User: The target is an N-acetyltransferase from Vibrio, or possibly one domain of it, and the binder is an 89-residue minibinder.

Target: MELELLEEKHFQSLFEFEKNNRDWFEQFVPPRPPSYESFASFRDITNSLIEQHEEGTGYFYVVVEDGEVIARANIIDVTDDECEIGYRVCQKWSGKGVASFAVKQLIEIARDELDLRLLTAKAATNNPASMRVLEKAEFVRVGQEKNAFVLNGKTLTLACYEKTLN

Starting binder: MDEEFEELKLRLLAKLAKAETPREIRRVIKEAVKEAVEGDLDAFLLLQEAYYEIQEEAAANGDDPKLKAILKELEVKYDIFQFSVVEGV

What is the site like?

Reply: It spans the target's proline-rich loop around P30, a hydrophobic patch at I45 and L49, basic R32 and R72, and the strand carrying Y87. The binder mainly uses its fourth helix and C-terminal tail. Every structure and outcome here is computed, not measured.

User: How does the binder fare with V85I+E87G+G88A?

Reply: It comes out ahead in the prediction and becomes the parent sequence. In the tail, I85 keeps the target's L158 but leaves V29. G87 trades a salt bridge with target R88 for backbone hydrogen bonds to N127 and S130. A88, replacing a loosely engaged glycine, meets the target's W24, F25 and F28. Small residues may seat the tail better, though no change is isolated.

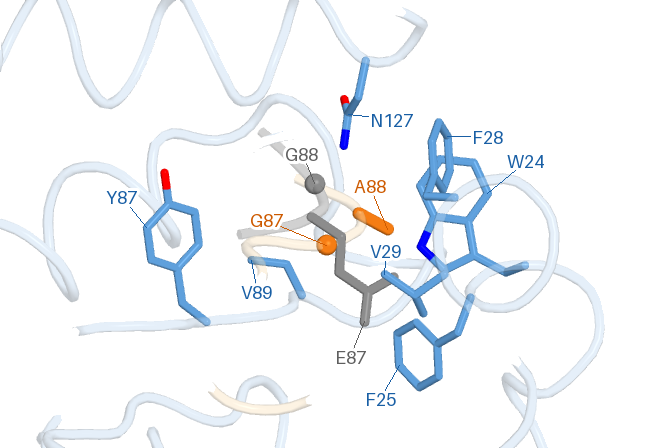
E87G and G88A near target W24, F28 and Y87, with old side chains gray, new ones orange and target residues blue. Throughout, dashed lines are the polar contacts of just the one model drawn; some don't hold up in repeat predictions, and the text doesn't count them.

User: What about F83Y?

Reply: Predicted affinity decreases. This fourth-helix ring keeps its target neighbours, including L49 and F60, and adds hydrogen bonds to Y36 and R72. However, binder Q82 loses target V29 and R88, so accommodating the hydroxyl may disturb nearby contacts.

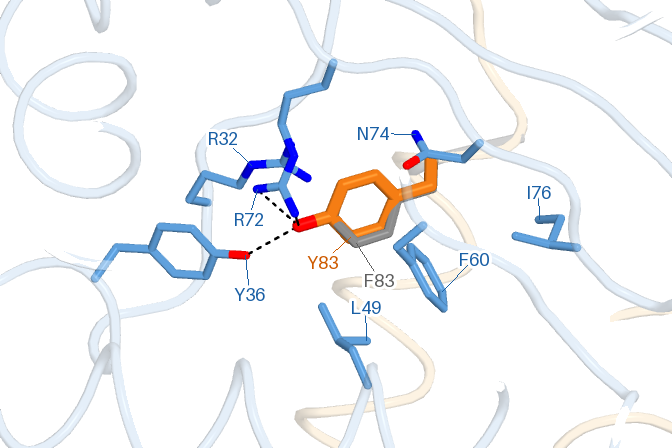
F83Y among target Y36, F60 and R72.

User: And D42A+Q82K?

Reply: This candidate falls far behind in the prediction. In the binder's loop, A42 loses aspartate's contacts with target F149 and V150. On the fourth helix, K82 loses glutamine's hydrogen bonds to target P30, R32 and R88. A positive charge plausibly sits poorly near those arginines, but either change could be responsible.

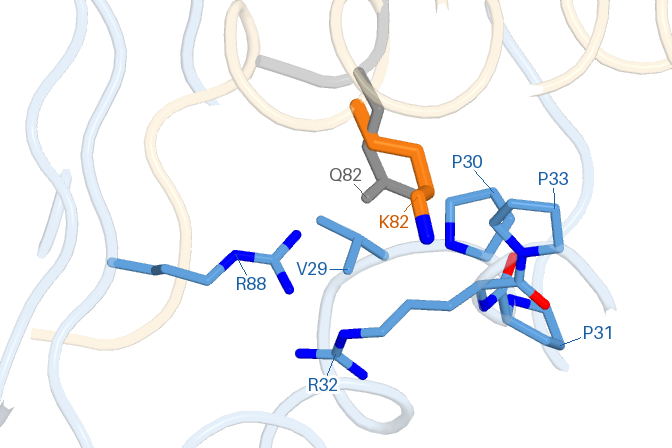
Q82K beside target P30, P31 and R32.

User: What does F44W+F83Y do?

Reply: It underperforms badly in silico. On the third helix, W44 retains the target's P30 and F149 and adds V29, but Y83 leaves the pocket around F60. Since tyrosine alone stays there, the bulkier tryptophan may be shifting the binder.

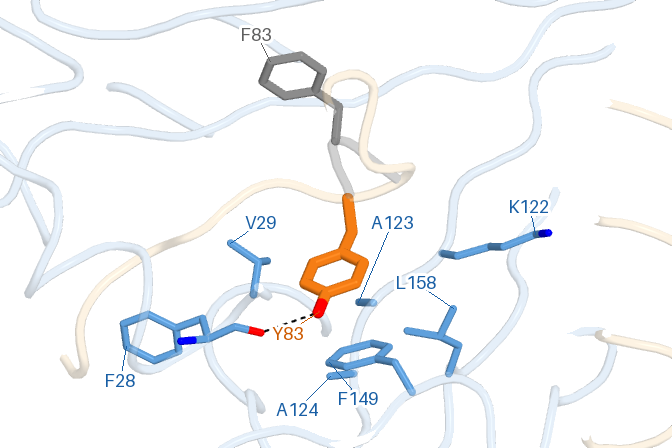
F83Y with target F28, V29 and K122, the old binder overlaid on the new pose.

User: How about D79W+Q82F+A88L?

Reply: Predicted affinity drops sharply. On the fourth helix, W79 loses aspartate's salt bridge to target R32, and F82 has no stable contact. L88 still touches the target's W24 and F28 but loses its backbone bond to V89. The added bulk may not fit.

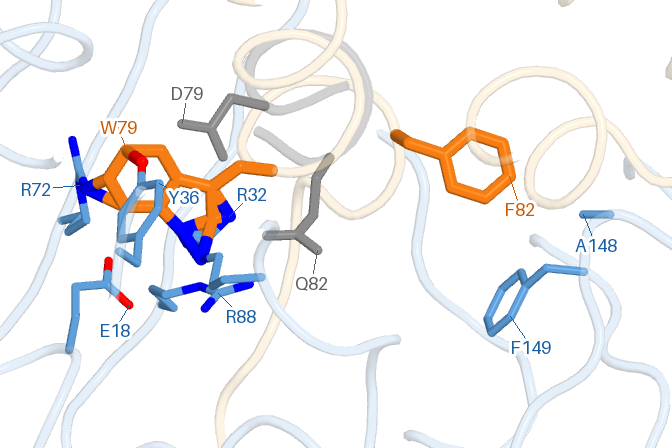
D79W and Q82F with target E18, R32 and Y36.

User: And K72L+I85Q+A88N?

Reply: By the model, it is much less likely to bind. Fourth-helix L72, formerly a peripheral lysine, reaches target I45. But Q85 and N88 only graze the target, giving up L158 and the aromatic cluster. Polar amides seem ill-suited to these greasy surfaces.

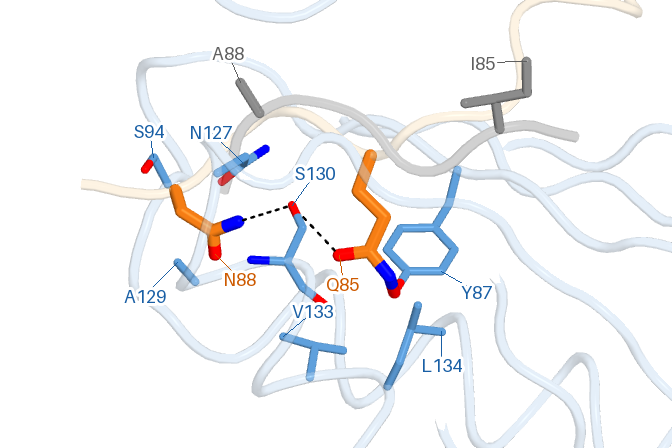
A88N and I85Q with target Y87, N127 and S130, the old binder overlaid on the new pose.

User: What happens with L41A+S84T?

Reply: The prediction is essentially level, so the parent sequence stays. Loop position 41 hardly engages the target either way. At the fourth helix's end, T84 keeps target I76 and E84 without serine's hydrogen bond to the latter, suggesting that bond is dispensable.

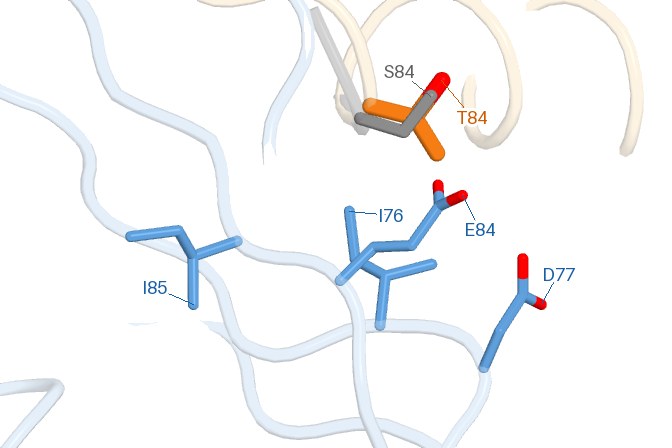
S84T beside target I76 and E84.

User: What of Q82S+V86F+A88G?

Reply: Predicted affinity holds about steady, and nothing carries forward. S82 retains only the hydrogen bond to target R32, and G88 loosens from the aromatic cluster. F86 reaches further than valine, to target V103 and A121, keeping its backbone bond with K122. Gains and losses may cancel.

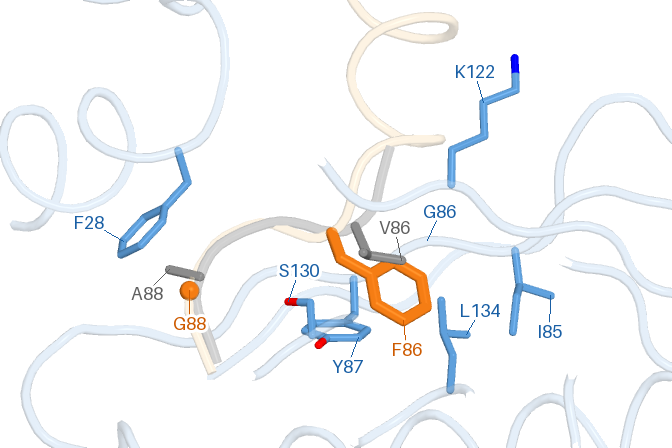
V86F and A88G near target F28, Y87 and L134.

User: And S84Y alone?

Reply: It underperforms heavily in silico. Tyrosine swaps the hydrogen bond to target E84 for one to D77, while binder Q82 loses target V29 and R88, and binder F83 loses L49. The large ring probably displaces the helix end.

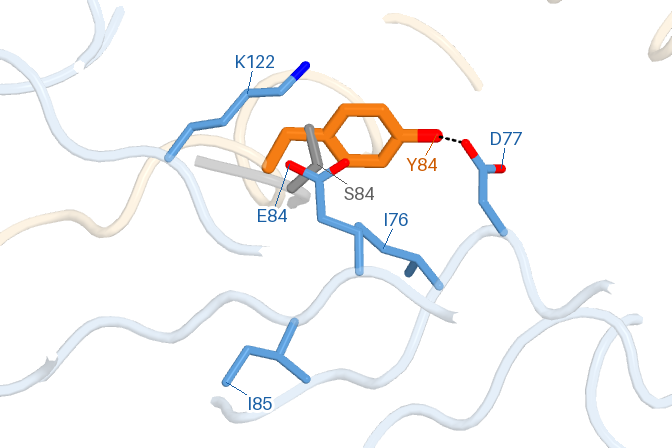
S84Y beside target I76, D77 and E84.

User: How does E75Q+V86P+V89S do?

Reply: It comes out behind in the prediction. Fourth-helix Q75 keeps a hydrogen bond to target S35. P86, lacking an amide hydrogen, loses the backbone bond with target K122. Terminal S89 bonds to target S130 but gives up valine's contacts with Y87, A99 and V133. Either tail change could explain the decline.

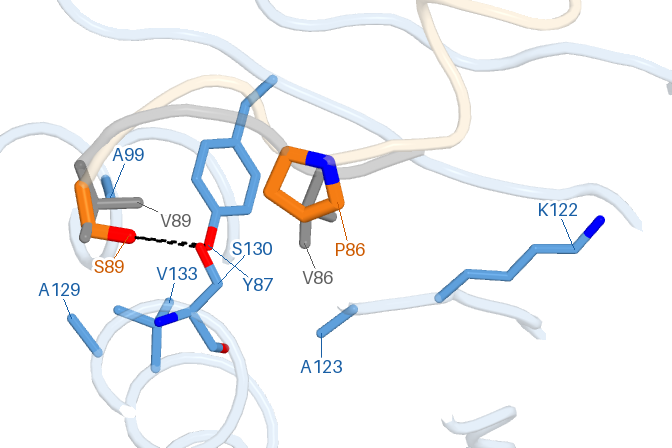
V89S and V86P near target Y87, K122 and S130.

User: What about L41F+D42E?

Reply: Binding is less likely, by the model. Neither loop residue holds a lasting contact, whereas D42 touched target F149 and bonded to V150's backbone. Glutamate keeps the charge but may be too long, although F41 could also unsettle the loop.

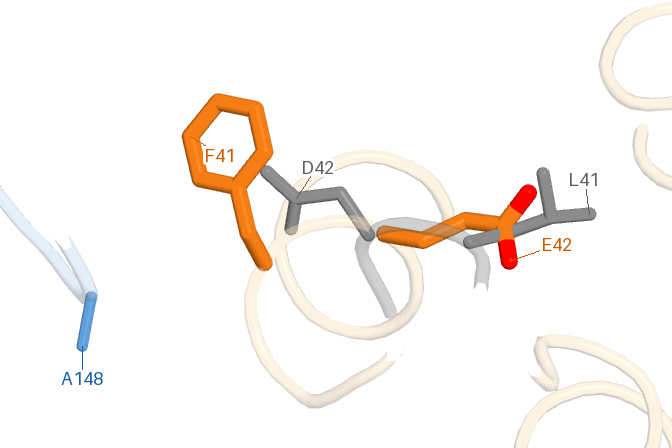
D42E and L41F with target A148, the old binder overlaid on the new pose.

User: And F83D?

Reply: Predicted affinity increases, making this the parent sequence. Phenylalanine lay against the target's R32 and R72, and aspartate forms salt bridges with both. It gives up target L49 but stays against F60 and adds a backbone hydrogen bond to N74. This pocket apparently values complementary charge over an aromatic ring.

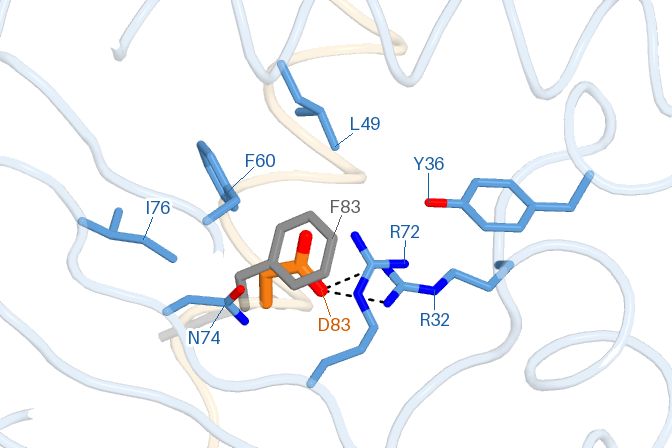
F83D among target R32, F60 and R72.

User: What does F44L+Y78F give?

Reply: It lands far behind in the prediction. L44 keeps target P30 but loses F149. Fourth-helix F78 still rests against target P33, but without the hydroxyl it cannot bond to P31's backbone. Either loss may matter.

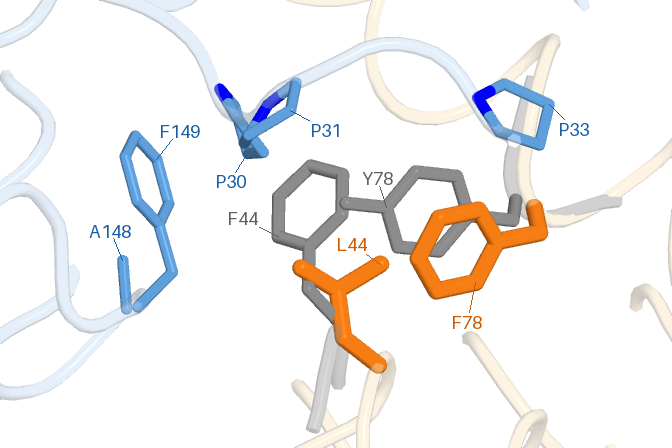
Y78F and F44L near target P31, P33 and F149.

User: And F44Y+V89L?

Reply: Predicted affinity falls steeply. Y44 keeps phenylalanine's target partners, and L89 keeps most of valine's, though not A99. Binder Q82 loses its hydrogen bonds to target R32 and R88. The local contacts do not explain so large a drop.

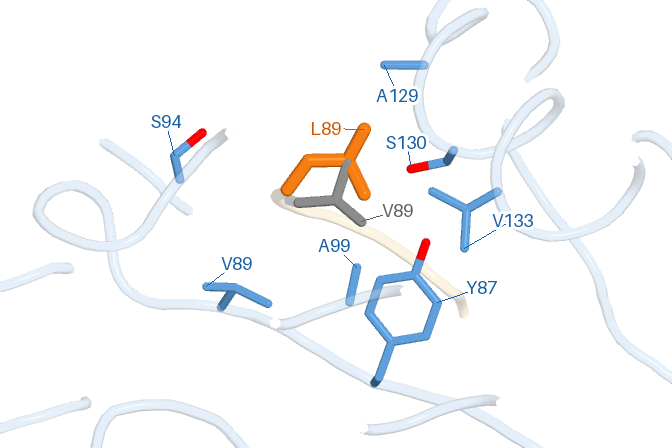
V89L among target A99, A129 and V133.

User: How about D79V+V86A?

Reply: This candidate outperforms in silico and becomes the parent sequence. V79 surrenders aspartate's bonds to target R32 and Y36 but adds L49 to its contacts with P33, Y36 and I45. That patch plausibly suits valine, especially with binder D83 already pairing with R32. A86 loses target L134 but gains a backbone bond to S130, and binder I85 now bonds backbone to backbone with target Y87. The two changes' contributions cannot be separated.

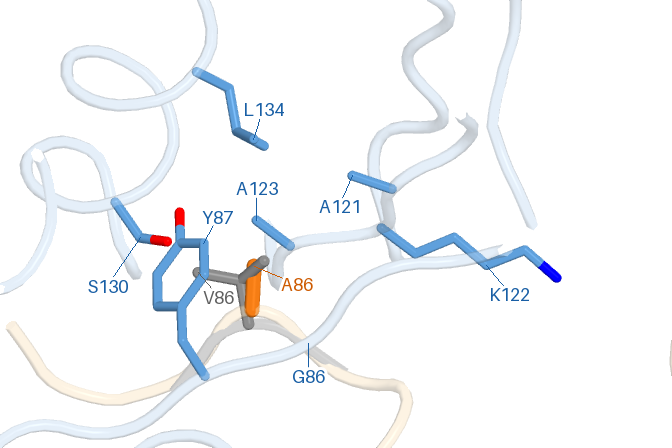
V86A near target Y87, K122 and S130.

User: And D40G+E75Q+S84A?

Reply: The prediction hardly moves, so the parent sequence stands. Loop residue G40 loses target K146, Q75 preserves glutamate's contacts with P33, S35 and I45, and A84 still touches I76. These positions seem fairly tolerant.

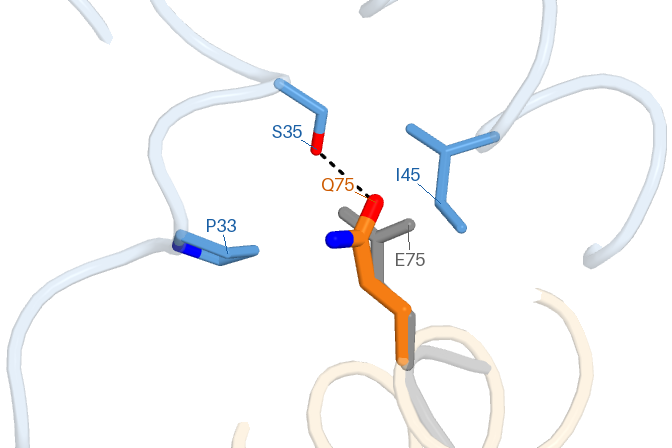
E75Q beside target P33, S35 and I45.

User: Which design is best overall, and what does this target want?

Reply: The best carries D79V+F83D+V85I+V86A+E87G+G88A. It comes out far ahead of the start in the prediction, with a confidently modelled interface.

Final binder: MDEEFEELKLRLLAKLAKAETPREIRRVIKEAVKEAVEGDLDAFLLLQEAYYEIQEEAAANGDDPKLKAILKELEVKYVIFQDSIAGAV

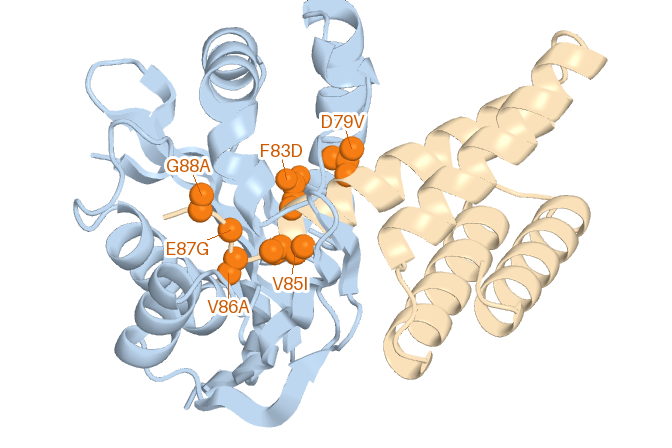
The final complex, target pale blue and binder pale orange, with side chains that differ from the start as orange spheres.

On the binder's fourth helix, the predictions favor aspartate at 83 between target R32 and R72, a compact hydrophobe at 79 against I45 and L49, hydrogen bonding from Y78 and Q82 to the proline-rich loop, and a small residue at 84. In the tail, they favor isoleucine at 85, small residues at 86 to 88 with backbones free to hydrogen bond, and valine at 89. Binder D42 and F44 are best kept against target F149.

The clearest things to avoid are tyrosines at 83 and 84. Evidence from combined changes also argues against lysine or phenylalanine at 82, tryptophan at 79, proline at 86, leucine at 88, replacing F44, and polar side chains at 85, 88 and 89.